Designing a minibinder against RfaH

The target is the transcription antitermination protein RfaH from Burkholderiales, or possibly one domain of it. The site is a patch of aromatic and aliphatic side chains, bordered by polar and charged ones.

Target sequence: MAMNGTTAAWYLVQTKPRQELRAVEQLRNQDFTCFLPTLAVEKLVQGKLEECVEPMFSRYLFIRLDLGRDNWSPVRSTRGVSKLVSFGGRFATLPDDCVAALQSAQEERPRRLFEPGDRVSVIQGPFAGLEGIYQMHDGEARALVLIELMNQPHKLKLAVQMLRKAA

Starting minibinder, 78 residues: EVLDRLMEEFRRLRDRDYSREEAEEFMDELTSRLRRLIRRLRRGGRRRNRDGYYRLLRAIIELFRIYFELLDRAEEEQ

Modelled complex:
């Protein structure tokens, strides 16, 4: 058997810091099959809530290689790539089932900055220092927060940037 | 709960120095546990227990995050 012990598998690529997107793009430009797991997250950008895409794992992505057939030597010199992860001279692999699970997880809804019921602290403005319960947002980066004032609950509309999750 | 127990187990292991062989064993064990959980969830079906399916997927993601953090620490110490 000329190919006994060599089949296509998923390998781990370590990227340079914050260059995950560059690395996956540059590897794909060389016709490598790659998967960079990402998540959609909700972030505050210039006072607005926006959906952003972020790498699921800092500094790691996956590449599909058949080490007995592919010319994989260019991987290490690709822009954004630091190395193929190895243990004792053997490259680390990940089973196809695990990669498929990560691909499925990528289809989850965006993670919100706050969820209803979260305990929050006010860090700016005339109510700074108070804690409250996040209720909802109005789509313009403002939040309705239930805050106790003088032993009575009040619903206040505050800019989301004035809030932080409480411990 | 199964998720909390797995996370605690890996956190304890994260506090120790790892040899090359121990790192390989952790990757194999992680992979084996993840495959078993994925297979069991797939037999039960997403339609029958959608919340449980997605909780296990998130657990898988968190376990990989822990593994990559440990790998990063090992390289920083080199």
């Amino acid at each position: 058997m000329a190919m006994n012990g060599t089949t296509a598998a998923w390998y781990l690529v370590q990227t340079k810091p914050r260059q995950e997107l560059r690395a996956v793009e540059q590897l794909r430009n060389q016709d490598f099959t790659c998967f960079l797991p990402t998540l959609a997250v909700e972030k505050l950008v210039q006072g607005k809530l926006e959906e952003c895409v972020e790498p699921m794992f800092s500094r790691y992505l996956f590449i599909r290689l058949d080490l007995g057939r592919d010319n994989w030597s260019p991987v290490r010199s690709t822009r954004g790539v630091s190395k193929l992860v190895s243990f004792g001279g053997r490259f680390a692999t990940l089973p196809d089932d695990c990669v498929a699970a990560l691909q499925s997880a990528q289809e989850e809804r965006p993670r919100r900055l706050f969820e209803p019921g979260d305990r929050v602290s006010v860090i700016q403005g005339p109510f700074a220092g108070l804690e409250g319960i996040y209720q909802m947002h109005d789509g313009e980066a403002r939040a309705l927060v239930l805050i106790e004032l003088m032993n009575q609950p009040h619903k206040l509309k505050l800019a989301v940037q004035m809030l932080r999750k409480a411990a | 709960e199964v998720l909390d127990r797995l996370m605690e187990e890996f956190r304890r292991l994260r506090d120790r120095d790892y040899s090359r062989e121990e790192a390989e064993e952790f990757m194999d064990e992680l992979t084996s546990r993840l495959r078993r959980l994925i297979r069991r969830l797939r037999r039960g079906g997403r339609r029958r227990n959608r919340d449980g399916y997605y909780r296990l997927l998130r657990a898988i993601i968190e376990l990989f995050r822990i593994y990559f953090e440990l790998l990063d620490r090992a390289e920083e110490e080199q």

The binder's third helix lies across target residues L12, F57, Y60 and F62, while its second helix meets the target's F87, P95 and A101. All structures and binding effects here, however believable, come from computation and have not been measured. Each trial mutates the current lead, meaning the best binder so far, and is compared with it.

Where does Y67M/L71D land relative to the starting design in predicted binding? Below it. Binder L71 rests against the target's Y60, V85 and F87, while binder Y67 only grazes F87. The variant has no reliable bound model. Placing a charge on a nonpolar surface is a likely cost, though the two mutations cannot be separated here.

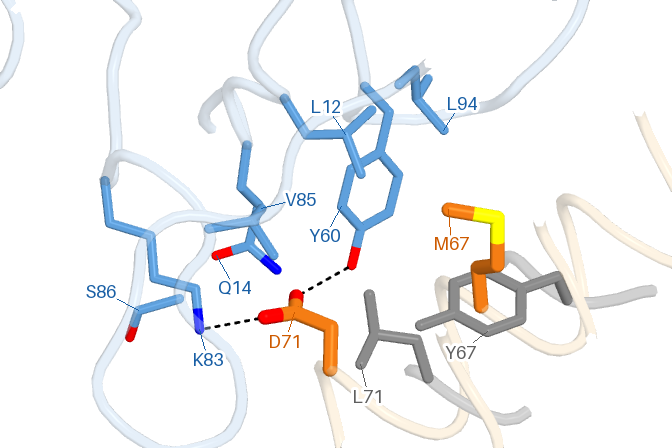
Y67M/L71D near target residues Y60, V85 and L94, with old side chains in gray, new ones in orange and target residues in blue. In every panel, a dashed line is a polar contact in that particular model; only those that persist from model to model count as bonds in the text.

Is L71G predicted to be affinity-enhancing, affinity-reducing or neutral? Strongly affinity-reducing. Again the binder cannot be placed with confidence. Glycine has no side chain to cover the target's Y60, V85 and F87, and it tends to destabilize helices, so both effects may contribute.

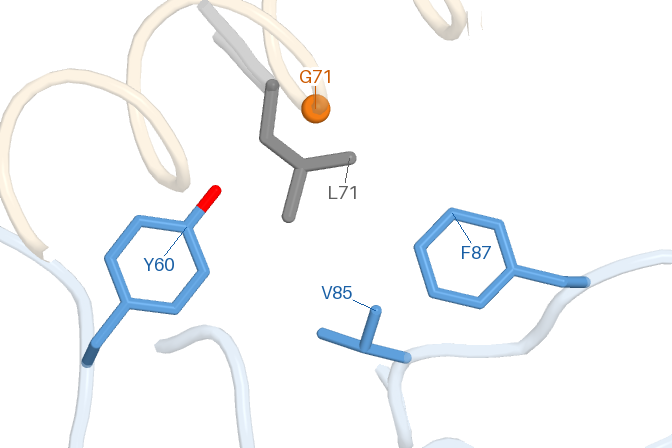
L71G laid onto the earlier design's pose, beside target residues Y60, V85 and F87.

Does predicted binding rise after E75N? No, it stays about flat. Binder E75, near the end of the third helix, hydrogen-bonds to target Q14 and forms a salt bridge with target K83. The shorter, neutral asparagine only brushes the target's K83 and S86. The original polar bonds seem to bring little net benefit, perhaps because water competes for them.

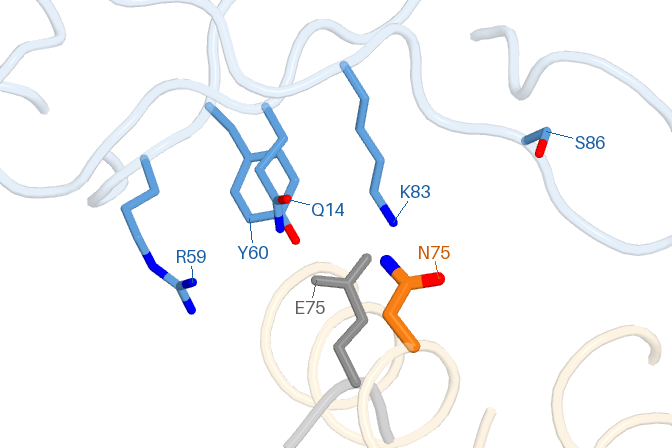
E75N with target residues Q14, K83 and S86.

Is it true that, with E75L, the binder is expected to bind less well than the current lead? No, it is predicted to bind better, and E75L is kept. Leucine gives up the bonds to the target's Q14 and K83 and settles against its V85. Binder R65 also loses a hydrogen bond to the backbone of target M56. Since merely removing the charge made little difference, the added nonpolar contact probably explains the gain.

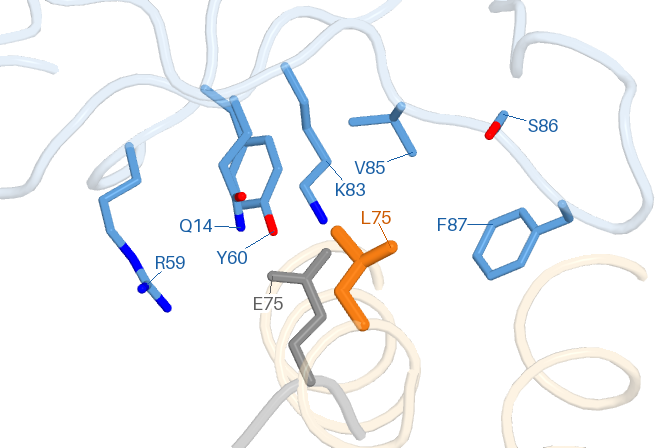
E75L with target residues Q14, Y60, K83, V85 and F87.

Is modelled binding enhanced by Y54F/F68W? No, it is greatly diminished. In the third helix, binder Y54 touches target E108, and binder F68 sits among the target's L12, F57, Y60 and F62. No trustworthy pose emerges for the variant. Tryptophan may be too bulky for that pocket, but the hydroxyl lost from binder position 54 could also matter.

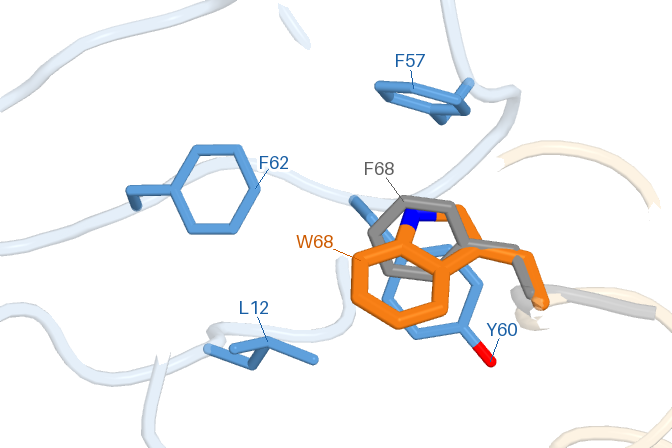
F68W among target residues L12, F57, Y60 and F62.

Where does the prediction put L71W relative to the current lead? On par, so leucine stays. Tryptophan retains the contacts with the target's Y60, V85 and F87 and reaches its L12 and A92 as well. This position appears to need nonpolar bulk and to have room for a large ring, yet touching more residues brings no evident advantage.

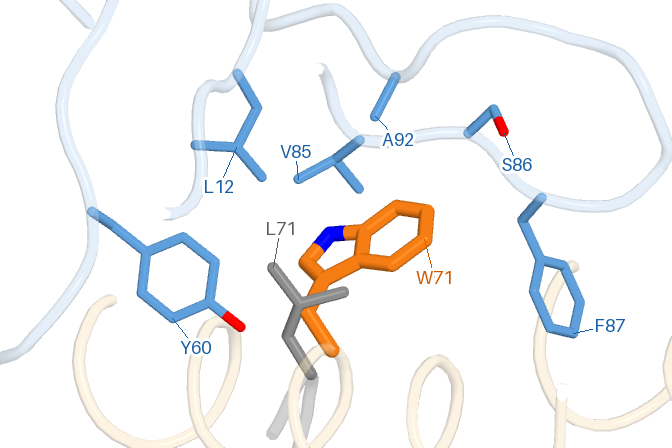
L71W with target residues L12, Y60, V85, F87 and A92.

How should F68Y be classed, as enhancing, reducing or neutral for predicted affinity? As reducing, by a wide margin. The only addition is a hydroxyl on the ring that nestles among the target's L12, F57, Y60 and F62, yet the bound arrangement becomes uncertain. The pocket probably lacks either the space or a hydrogen-bond partner for that group.

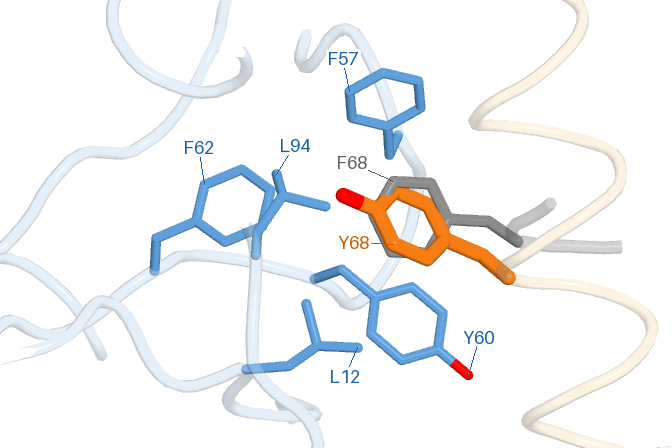
F68Y among target residues L12, F57, Y60, F62 and L94.

Does computed binding rise after L57R? Yes, it rises, and the mutation joins E75L in the current lead. Arginine, in the third helix, lies against the target's A105 and E108 just as leucine did. Elsewhere, binder R20 gains contact with target F87 and binder R35 with target D97, while binder Y54 leaves target E108. Arginine's long stem may preserve the packing while its charge suits this acidic edge of the site.

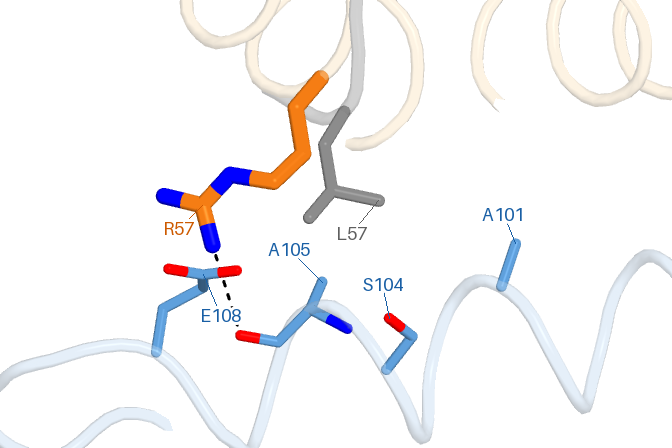
L57R with target residues A101, S104, A105 and E108.

True or false: with F68E, is the binder predicted to fall short of the current lead? True, and far short. Glutamate replaces the ring held by the target's L12, F57, Y60 and F62, and no dependable complex is obtained. Losing aromatic packing while burying a charge would be costly, which fits a pocket closely matched to phenylalanine.

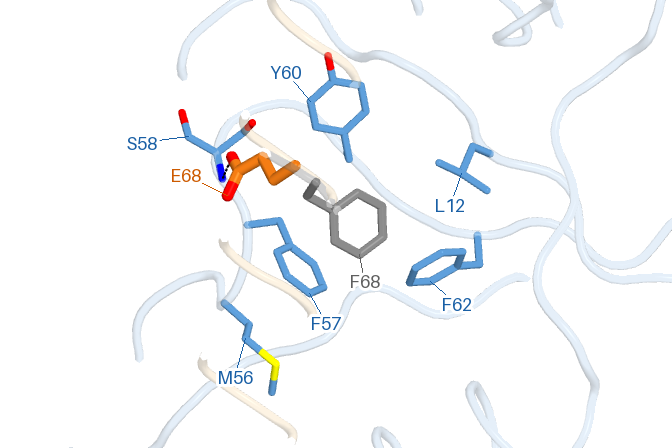
F68E among target residues L12, F57, Y60 and F62.

Does E8A/I38V enhance predicted binding? Yes, and both mutations are carried forward. Binder position 8, in the first helix, has no lasting contact with the target in either form. In the second helix, binder I38 touches the target's C98 and A101, and the smaller valine also meets its D97. Binder Y67 gains contact with target L12, while binder R35 loses its packing against target D97. A subtly better fit or alanine's preference for helices could be responsible, but neither mutation is tested alone.

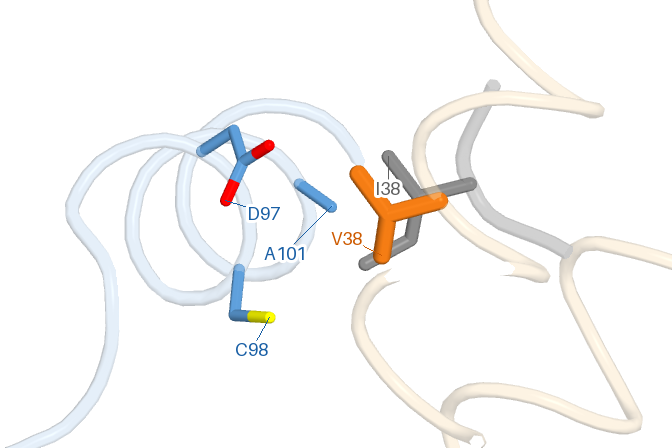
I38V with target residues D97, C98 and A101.

Where does V2S/L56F stand against the current lead in computed binding? Above it, so this variant takes over. Binder position 2, in the opening loop, has no steady contact before or after. Binder L56 in the third helix has none either, and phenylalanine only skims the target's A101, S104 and A105. Other contacts shift: binder Y53 hydrogen-bonds to the backbone of target S104, and binder R35 leans on the target's D97 and C98, while binder V38 and Y67 lose some packing. The benefit may be indirect and cannot be assigned to either mutation.

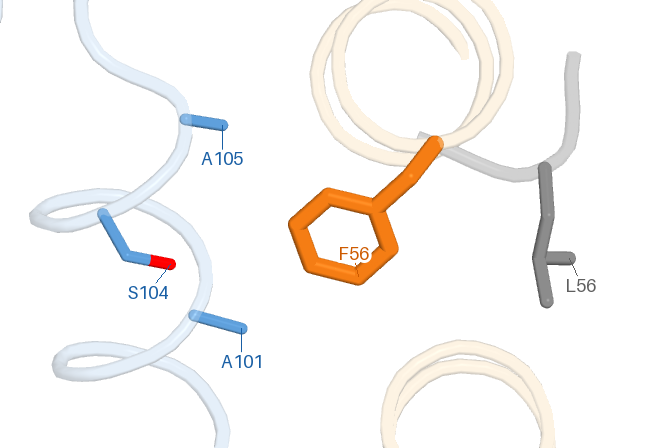
L56F with target residues A101, S104 and A105.

Would L34R be expected to raise affinity, reduce it or leave it alone? It reduces predicted affinity sharply. Binder L34, in the second helix, sits against target C98, whereas arginine touches target A101 instead. Binder M27 loses contact with target F87, and the salt bridge from binder D28 to target R90 disappears. A long, charged side chain here seems to disturb how the helix is seated.

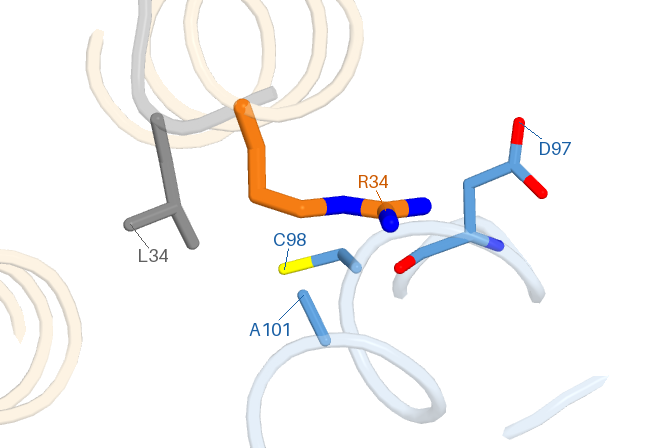
L34R with target residues D97, C98 and A101, the old binder laid onto the new pose.

Does modelled binding go up after L41M? No, it falls. Neither leucine nor methionine at this second-helix position keeps contact with the target. Binder I61 and F64 actually gain contacts, with the target's A105 and F62 respectively, so the interface does not explain the decline.

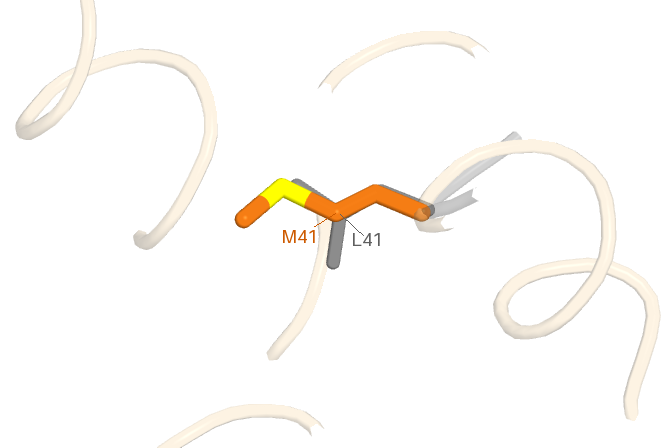
L41M, with no target residue near enough to be drawn.

Is it true that R39Q/D72Y leaves predicted binding weaker than the current lead's? Yes, much weaker. Binder R39, in the second helix, forms a salt bridge with target D97, which glutamine replaces with a hydrogen bond and packing. Binder D72, in the third helix, hydrogen-bonds to target Y60, whereas tyrosine simply lies against the target's R59 and Y60. Binder R42 picks up a salt bridge to target D97, but binder E24 loses one to target R90. The lost polar pairings may account for the drop, with each mutation's share unknown.

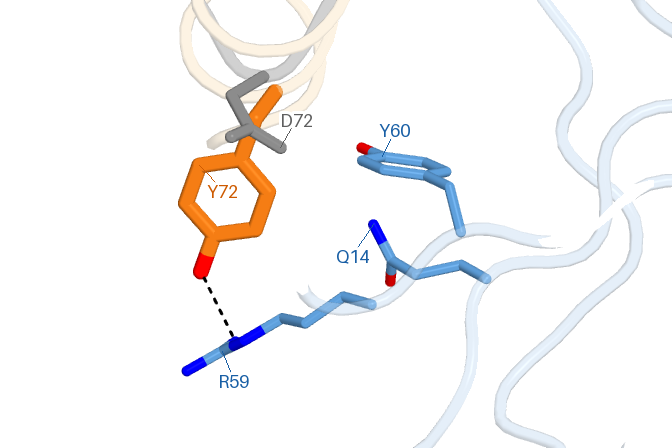
D72Y with target residues Q14, R59 and Y60.

Is predicted binding enhanced by R47E? No, it is essentially unaltered, and the mutation is not kept. This binder loop position makes no sustained contact with the target as either arginine or glutamate, which is probably why reversing its charge is tolerated.

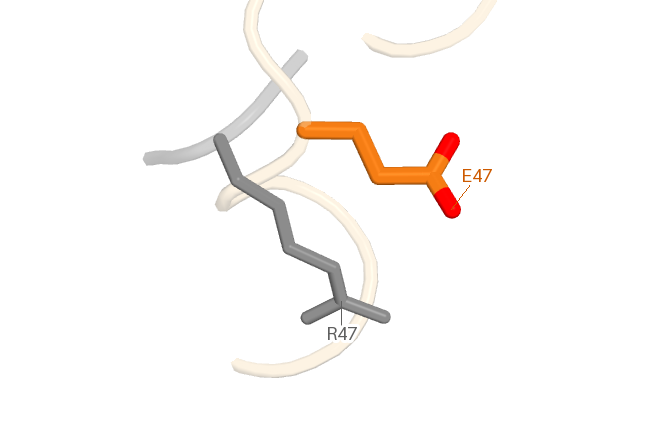
R47E, with no target residue close enough to appear.

Where does R73I land beside the current lead in the predictions? Below it. Neither side chain at this third-helix position steadily touches the target, and the new contacts of binder I61 with target F57 and binder F64 with target F62 do not account for a loss. Isoleucine may suit the helix less well than arginine, but that is conjecture.

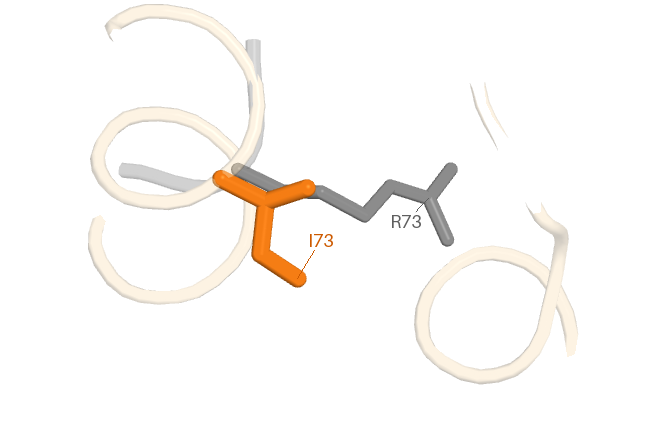
R73I, with no target residue within drawing range.

Is R35K/Y67A affinity-enhancing, affinity-reducing or neutral in the model? Its predicted affinity is greatly reduced. Binder R35, in the second helix, stretches over the target's P95, D97 and C98 and forms a salt bridge with D97, while lysine scarcely reaches P95 and C98. Binder Y67 touches target L94, a contact that alanine loses. Keeping the positive charge does not preserve arginine's contacts, though either mutation could drive the outcome.

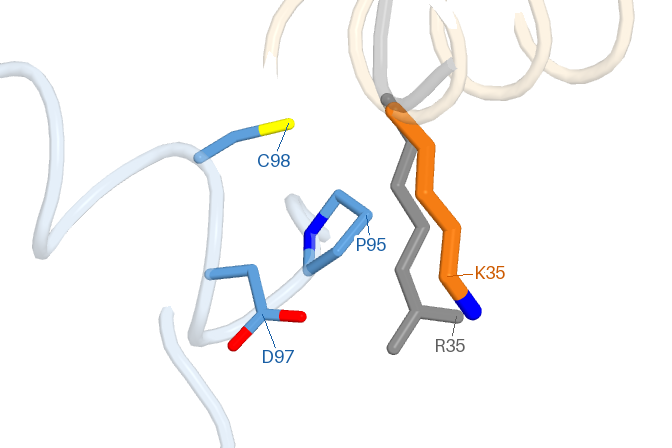
R35K with target residues P95, D97 and C98.

The best design overall carries V2S/E8A/I38V/L56F/L57R/E75L. It is predicted to bind far better than the starting design, and its interface is modelled with confidence.

Final sequence: ESLDRLMAEFRRLRDRDYSREEAEEFMDELTSRLRRLVRRLRRGGRRRNRDGYYRFRRAIIELFRIYFELLDRALEEQ

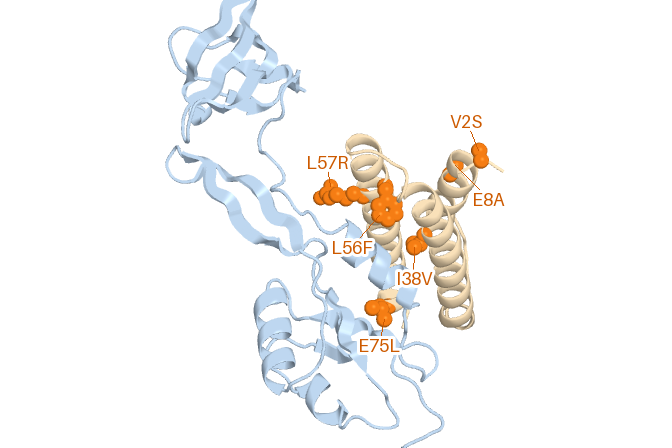
The whole final complex, with the target in pale blue, the binder in pale orange and the side chains that differ from the start as orange spheres.

The predictions favor a binder whose third helix presents a nonpolar face to the target's aromatic patch. At its center is phenylalanine at binder position 68, among the target's L12, F57, Y60 and F62, with binder F64 and Y67 packing nearby. Binder position 71 does well with leucine or tryptophan, and position 75 does better with leucine than with glutamate or asparagine. In the final model, both of these leucines meet the target's Y60 and F87. On the second helix, the predictions prefer leucine to arginine at binder position 34, against target C98.

Around this core, the predictions favor complementary polar groups. Binder R57 ends up forming a salt bridge with target E107 and a hydrogen bond to the backbone of target A105. Binder R35 and R39 pair with target D97, and binder D72 with target Y60, although their value is inferred only from double mutations. The changes to avoid are a hydroxyl, a charge or possibly a larger ring at binder position 68, glycine or probably aspartate at 71, and arginine at 34. Even away from the interface, the predictions favor keeping binder L41 and R73 over the replacements tried.